Researcher: The target is the transcriptional regulator MraZ from Zetaproteobacteria: MFQGEFSNNMDEKGRVSIPAAFRDVLKSCHAEGDIIITRTPHYRCLVAYPIREWKRLQKRISTTQPSKELRAYKHIVFSSAQEFLPDRQGRVLLSPALRDYASLVRNAQFVGDGETFQIWDKEAWSKQLEASLELAQDFELGL

The starting binder is a nanobody: QVQLQESGGGLVQPGGSLRLSCAASGTIFSESQMGWYRQAPGKERELVASIRADDYADYAESVEGRFTISRDNVKNTLYLQMNSLKPEDTAMYYCRDITAMSWGQGTQVTVSS

Predicted structure:
């Protein structure tokens, strides 16, 4: 379960550390340390999938009825998907294409989203969080 | 479509050396994290060494100090220099483009007297 928000700086080459809390989740909940990072069509951010969750996504897509919307989703999510093997300090080297999509230059925000986590430009995340707060003020979860 | 072709395997005596090569096409090689994996009979495939696009290399404990991974981004070729070979290094060795999630066909390395 990925939870919380963490900031890490990315260097000029695209090297950035995955937060220790998220690395702990990968170690304890997933046999492989590798992750798949790709785009999401919903925001200008990246999503990181543990290998098991990536396989679940592939299975779900293979059983989804074909449509022009599904094809567009696959273009965004599958064509840019890259696997990363973090180094001993938990760092990955993000490609220029992935960095450009999320406008990642220096300050990256890692945001837990349950079974996956997101990578945002920190300023963009702050704006999204404010927008989410506005929408959620009147929402009541029926528990 | 990524294509990876390994070469350089063979039979060698203990203490000997081999250099594996992997020619890559259909990928942006200069941006890929690359790796060498091996699989001995009856065992699971294991990572031997990896190298990032920025040339950061990492090694399995069993081969550190004996094996050297390197890359040539002009020729789109990955290398593994294997020195001080031991019988336990006997395996099928696979080139992998980790970033593109693609495997080569493998080259056999056999270390025996």
């Amino acid at each position: 379960m990925f939870q919380g928000e963490f900031s890490n700086n990315m260097d000029e080459k695209g090297r950035v550390s995955i937060p220790a809390a998220f690395r702990d989740v990968l170690k304890s909940c997933h046999a492989e340390g590798d992750i798949i990072i790709t785009r999401t069509p919903h925001y200008r951010c990246l999503v990181a999938y543990p290998i098991r969750e990536w396989k679940r996504l592939q299975k779900r897509i293979s059983t989804t009825q074909p449509s022009k919307e599904l094809r567009a989703y696959k273009h965004i999510v599958f064509s840019s998907a890259q696997e990363f093997l973090p180094d001993r300090q938990g760092r990955v080297l993000l490609s220029p294409a992935l960095r450009d999509y999320a406008s990642l230059v220096r300050n990256a925000q890692f945001v837990g989203d349950g079974e996956t986590f997101q990578i945002w430009d920190k300023e963009a995340w702050s704006k999204q969080l404010e927008a989410s707060l506005e929408l959620a003020q009147d929402f009541e979860l029926g528990l | 479509q990524v294509q990876l072709q390994e070469s350089g395997g063979g039979l060698v005596q203990p203490g000997g050396s081999l250099r594996l090569s992997c020619a890559a096409s259909g990928t942006i090689f200069s941006e890929s994290q690359m790796g060498w994996y091996r699989q001995a009979p009856g065992k699971e495939r294991e990572l031997v060494a990896s190298i990032r696009a920025d040339d950061y290399a990492d090694y399995a404990e069993s081969v550190e100090g004996r094996f050297t991974i390197s890359r040539d981004n002009v020729k789109n070729t990955l290398y593994l220099q294997m020195n001080s070979l031991k019988p336990e290094d006997t395996a099928m060795y696979y080139c992998r483009d980790i970033t593109a999630m693609s495997w080569g066909q493998g080259t056999q390395v056999t270390v025996s007297s």

Where do they meet?

Modeller: Mostly on the target's strands and loops. The binder's CDR3 lies against the strand around target Glu83, CDR1 reaches Leu85 and Pro96, and CDR2 faces a patch of mixed charge including Arg15, Asp87, Arg88 and Arg91. Numbering runs sequentially along each chain, without an antibody scheme. All structures and binding effects here are computed, so treat them as plausible guesses rather than measurements.

Researcher: The first round is T99H/M101Y. Binder Thr99 touches target Gln82 and shares a backbone hydrogen bond with Glu83, while binder Met101 rests against Ile36, Ala81 and Glu83. Is the variant predicted to be a weaker or stronger partner?

Modeller: Much weaker, it appears, with no reliable placement on the target. Two rings may crowd the strand contact, though either edit could be responsible.

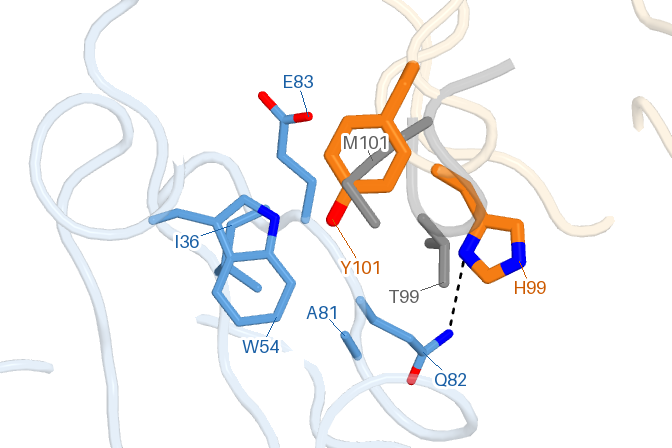
T99H/M101Y near target Ile36, Gln82 and Glu83, with old side chains gray, new ones orange and target residues blue. Only one of the repeated predictions is pictured each time, with dashes for its possible hydrogen bonds; the text counts only contacts that most of the models share.

Researcher: In S50L/A53Y, binder Ser50 only grazes target Leu85, as Ala53 does target Leu93. Should this bind worse than the working design?

Modeller: Yes, far worse in the prediction, and its position is uncertain. Small residues with little contact may still lack room to grow.

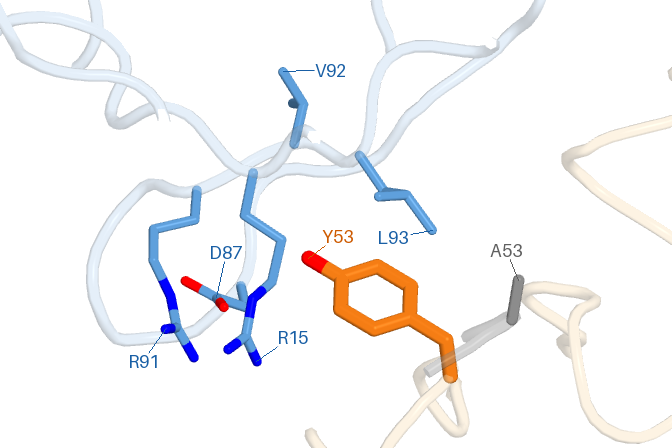
A53Y beside target Arg91, Val92 and Leu93.

Researcher: R52Y/A53E changes that alanine along with binder Arg52, which forms a salt bridge with target Asp87 but sits near the positive Arg15 and Arg91. Would this be expected to mature affinity?

Modeller: No, predicted affinity erodes sharply, and no convincing complex emerges. Tyrosine may fit poorly, or position 53 may again resist a larger residue.

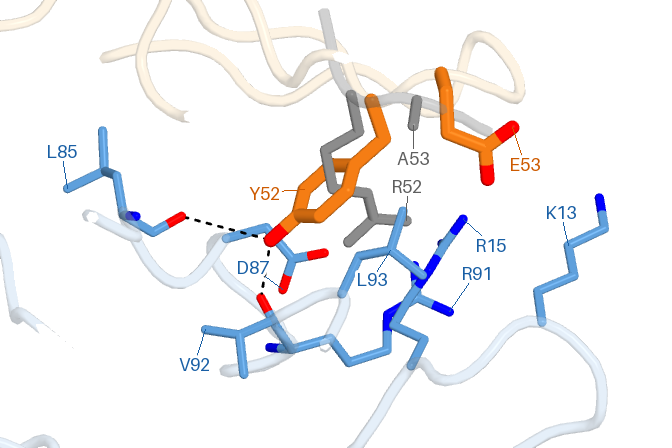
R52Y/A53E among target Arg15, Asp87, Arg91 and Leu93.

Researcher: Binder Tyr56 lies against target Asp87, and binder Ile98 against Glu83. Does Y56Q/I98T make a weaker or stronger partner in the model?

Modeller: A far weaker one is predicted, without a dependable pose. Both edits give up nonpolar surface, which probably costs packing.

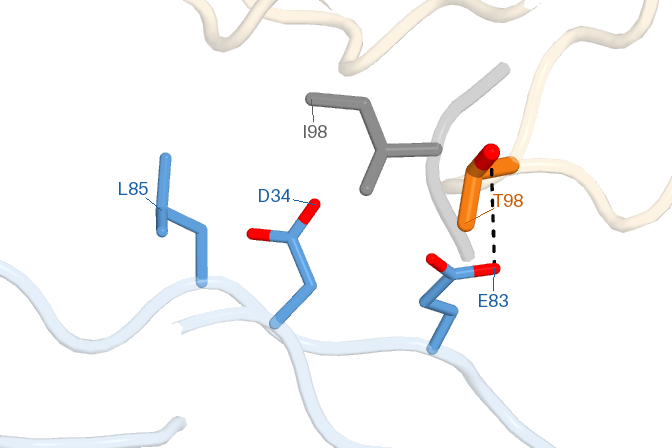
I98T near target Asp34, Glu83 and Leu85.

Researcher: E31R/R96K alters binder Glu31, which touches target Pro96, and binder Arg96, which pairs with target Glu83. Should it bind worse?

Modeller: Yes, it is expected to bind much worse, and its contacts are unresolved. Lysine keeps the charge but may miss arginine's reach and hydrogen-bond geometry. The charge reversal at 31 could also be responsible.

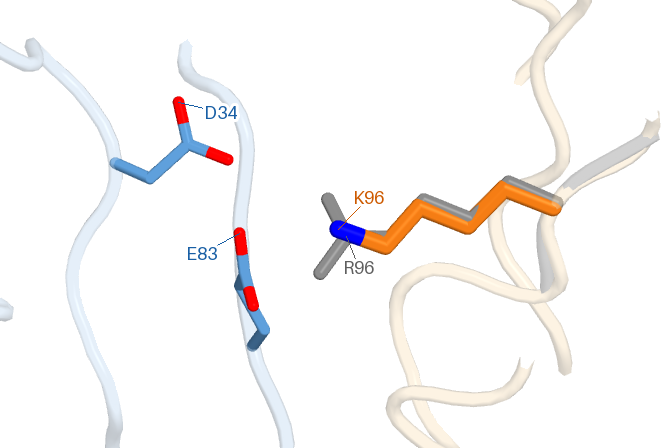
R96K overlaid on the working design's pose, near target Asp34 and Glu83.

Researcher: R52K/M101H replaces the arginine bridging to target Asp87 and the methionine against target Ile36, Ala81 and Glu83. Would it count as affinity-maturing in the prediction?

Modeller: No, computed affinity falls steeply, with no settled binding mode. Lysine would leave a positive charge near the target's arginines, and histidine may pack less readily than flexible methionine.

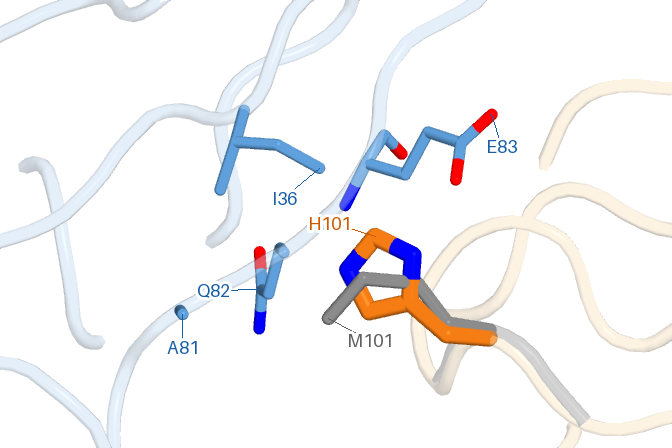
M101H overlaid on the working design's pose, beside target Ile36, Ala81 and Glu83.

Researcher: With D58Y/I98F, binder Asp58 starts out salt-bridged to target Arg88, and Ile98 touches target Glu83. Is the modelled partner weaker or stronger?

Modeller: Much weaker, by the prediction, and it cannot be placed with confidence. Removing the acid or crowding the strand with phenylalanine could each explain that.

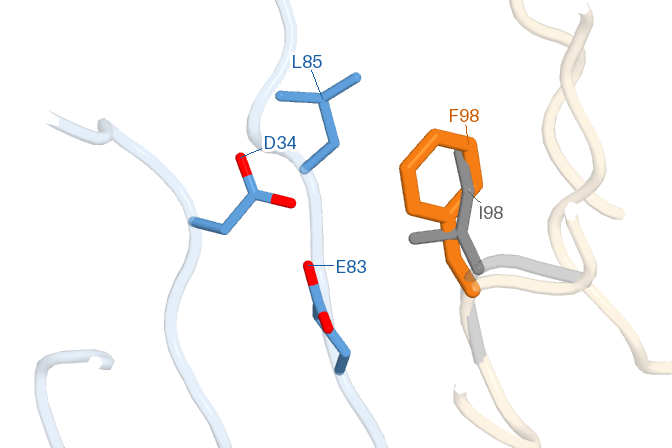
I98F overlaid on the working design's pose, near target Asp34, Glu83 and Leu85.

Researcher: R52Y/Y56Q changes two binder residues that meet target Asp87, one by charge and one by packing. Should binding be worse?

Modeller: Yes, predicted binding is far worse, with no trustworthy pose. Disturbing both contacts may loosen CDR2's hold. The starting sequence remains the working design.

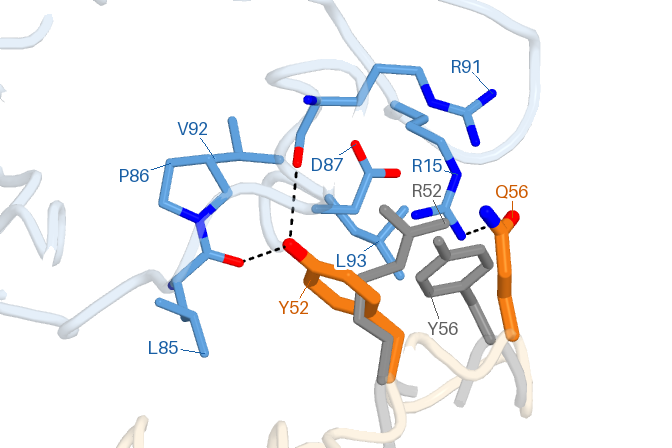
R52Y/Y56Q around target Arg15, Asp87 and Arg91.

Researcher: R52M/T99N replaces that same arginine by target Asp87, and the threonine along target Gln82 and Glu83. Would it be expected to mature affinity?

Modeller: Yes, predicted affinity improves, and both edits enter the working design. Binder Met52 nestles against target Asp87 and Val92. Asn99 keeps threonine's contacts and adds a hydrogen bond to the backbone of target Glu83. Elsewhere, binder Leu47 meets target Leu85, binder Asp58 meets Asp87, and binder Asp54 trades contact with Leu93 for a salt bridge to Lys13.

A neutral, flexible chain at 52 plausibly relieves repulsion while still fitting, as lysine and tyrosine may not. Neither edit can be credited alone.

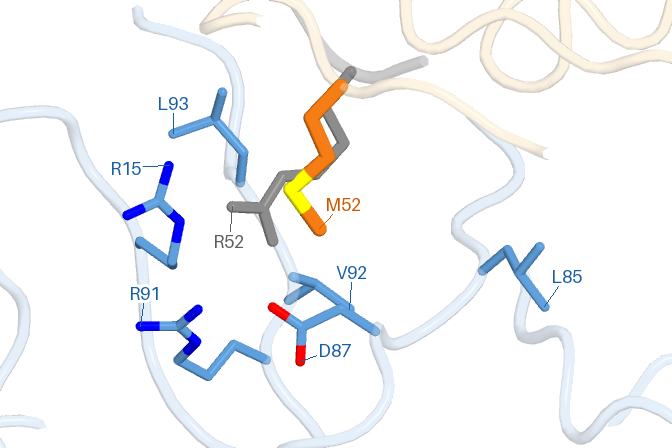
R52M among target Arg15, Asp87, Arg91 and Val92.

Researcher: Now D58N/I98F. Binder Asp58 touches target Asp87 and holds Arg88 through a salt bridge and a hydrogen bond to its backbone. Binder Ile98 now spans target Glu83, Phe84 and Leu85. Is the predicted partner weaker or stronger?

Modeller: Far weaker, it appears. Asn58 retains everything but the salt bridge, and Phe98 loses target Phe84. Binder Asn99 loses its hydrogen bonds to Glu83, and binder Gln33 its packing against Leu85. The ring may pry CDR3 off the strand while the missing charge weakens CDR2. New contacts from binder Asp54 to Leu93 and binder Tyr56 to Arg91 apparently cannot compensate.

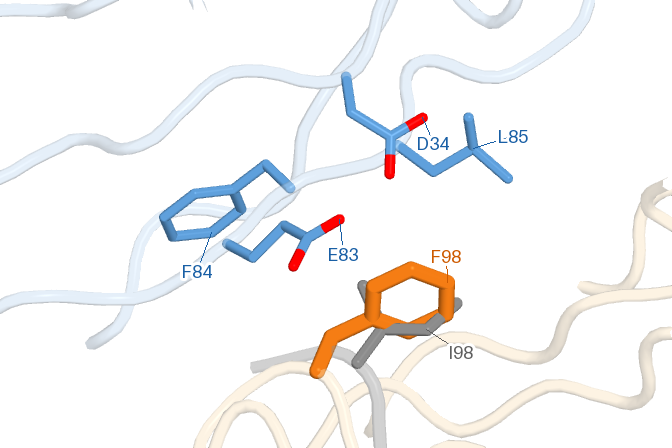
I98F beside target Glu83, Phe84 and Leu85.

Researcher: S50D/R96Q changes the serine skimming target Leu85 and the arginine paired with target Glu83. Should it bind worse than the working design?

Modeller: Yes, much worse as modelled, with no clear docking arrangement. Glutamine cannot make the salt bridge, and aspartate may bury a charge beside leucine.

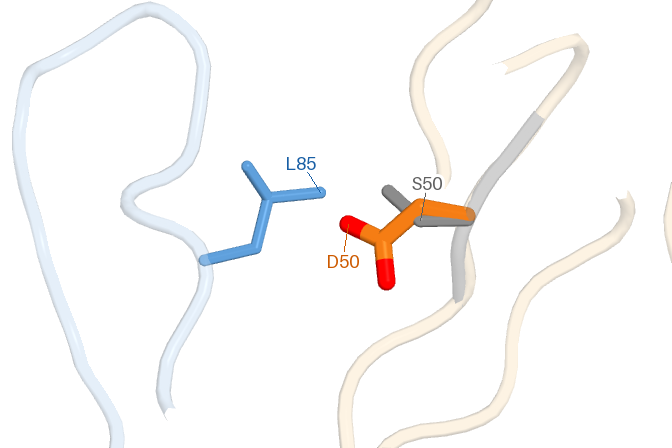
S50D overlaid on the working design's pose, next to target Leu85.

Researcher: In I98K/M101Y, binder Ile98 covers target Glu83 through Leu85, and binder Met101 touches Ala81 and Glu83. Would the model call this affinity-maturing?

Modeller: No, predicted affinity drops heavily, and the pose is undetermined. Lysine may be a poor substitute for nonpolar packing, even near an acid, and a ring at 101 is again suspect.

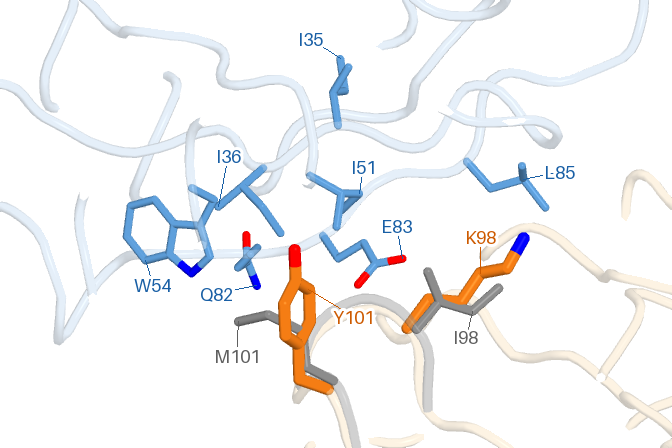
I98K/M101Y overlaid on the working design's pose, near target Ile36, Glu83 and Leu85.

Researcher: D58E/Y59D edits the aspartate that touches target Asp87 and bridges to Arg88, plus binder Tyr59, which only brushes Arg88. A weaker or stronger partner in the prediction?

Modeller: Much stronger, as computed, so both edits join the working design. Glu58 preserves aspartate's contacts, though it sits near the like charge of target Asp87. Asp59 hydrogen-bonds through its backbone to target Arg88. Binder Glu31 picks up contact with Pro96, as in the starting design, while binder Met52 loses Val92 and framework Glu64 loses its salt bridge to Arg88.

The longer acid and its new neighbour may accommodate Arg88 better, but these contacts do not fully explain so large a gain.

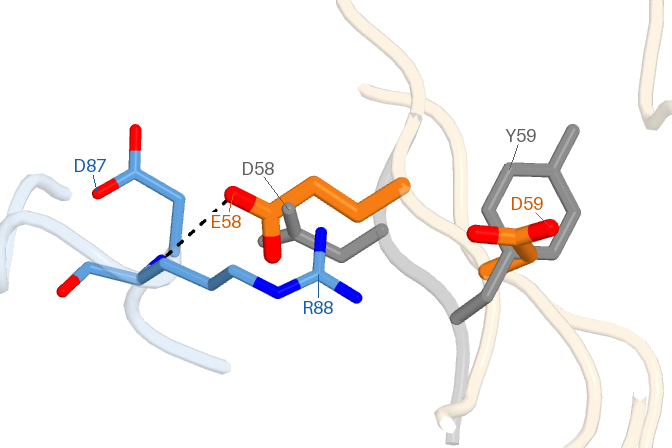
D58E/Y59D facing target Asp87 and Arg88.

Researcher: E31D/R96Y shortens the glutamate on target Pro96 and replaces the arginine bridging to target Glu83. Should this bind worse?

Modeller: Yes, far worse by prediction. Asp31 has no consistent contact. Tyr96 touches and hydrogen-bonds to target Glu83, and binder Met101 gains contact with Gln82. A neutral hydrogen bond probably cannot replace the charge pair, and aspartate may be too short.

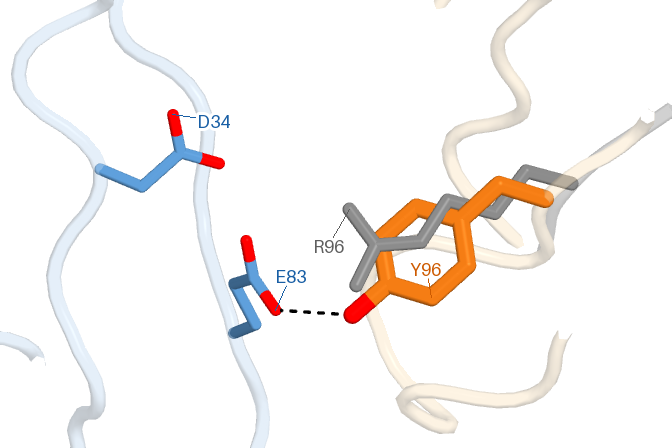
R96Y near target Asp34 and Glu83.

Researcher: Y56N/R96I changes the tyrosine against target Asp87 and, again, the arginine paired with target Glu83. Would it be expected to mature affinity?

Modeller: No, modelled affinity erodes greatly. Asn56 hydrogen-bonds to target Asp87, but Ile96 makes no lasting contact. The missing salt bridge is a likely cause, perhaps alongside lost aromatic packing.

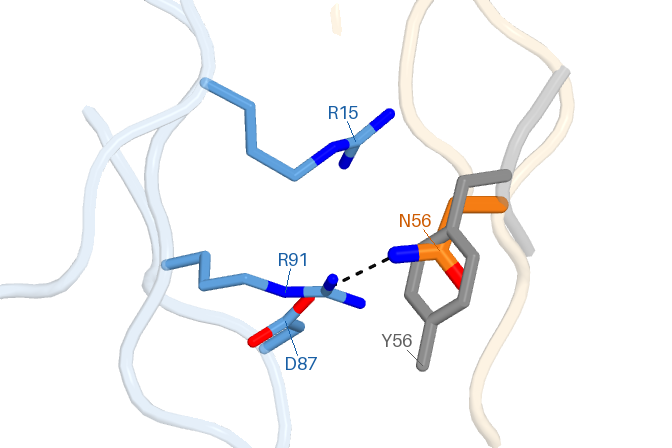
Y56N beside target Arg15, Asp87 and Arg91.

Researcher: For D54G/I98V, binder Asp54 now touches target Leu93 and forms salt bridges with Lys13 and Arg15, while binder Ile98 spans Glu83 through Leu85. Is the predicted partner weaker or stronger?

Modeller: Much weaker, it appears. Gly54 holds nothing steadily, and Val98 misses target Leu85. Binder Glu31 also loses Pro96, binder Met52 loses a contact with Leu93, and binder Glu58 loses its salt bridge to Arg88. Trimming both side chains may let the whole binder shift.

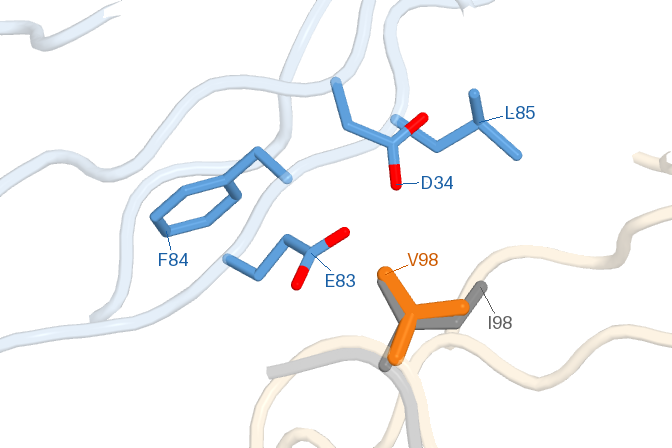
I98V beside target Glu83, Phe84 and Leu85.

Researcher: Which design comes out best overall?

Modeller: The one carrying R52M/D58E/Y59D/T99N, predicted to bind far better than the start, with a confidently modelled interface: QVQLQESGGGLVQPGGSLRLSCAASGTIFSESQMGWYRQAPGKERELVASIMADDYAEDAESVEGRFTISRDNVKNTLYLQMNSLKPEDTAMYYCRDINAMSWGQGTQVTVSS

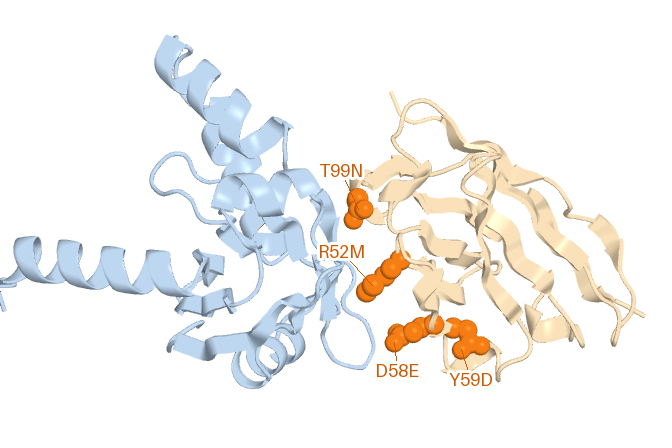
The whole final complex, with the target pale blue, the binder pale orange and side chains that differ from the start as orange spheres.

Researcher: What does this target want from a binder?

Modeller: Since edits came in pairs, preferences at single positions are inferences. In CDR2, the predictions favor acids facing the target's basic residues: Asp54 for Lys13 and Arg15, and Glu58 with Asp59 for Arg88. Against target Asp87, they favor a neutral, flexible methionine at 52 and the ring of Tyr56.

In CDR3, they favor Arg96 pairing with target Glu83, Asn99 hydrogen-bonding to that residue's backbone, and nonpolar packing from Ile98 and Met101. Binder Gln33 and Leu47 cover target Leu85, and binder Glu31 reaches Pro96.

They argue against replacing Arg96, removing the acids at 54 or 58, enlarging 50 or 53, or putting a positive charge at 52 or rings at 52 or 101. At 98, smaller, aromatic, polar and charged replacements all accompany predicted losses, so isoleucine appears to suit the target's strand best.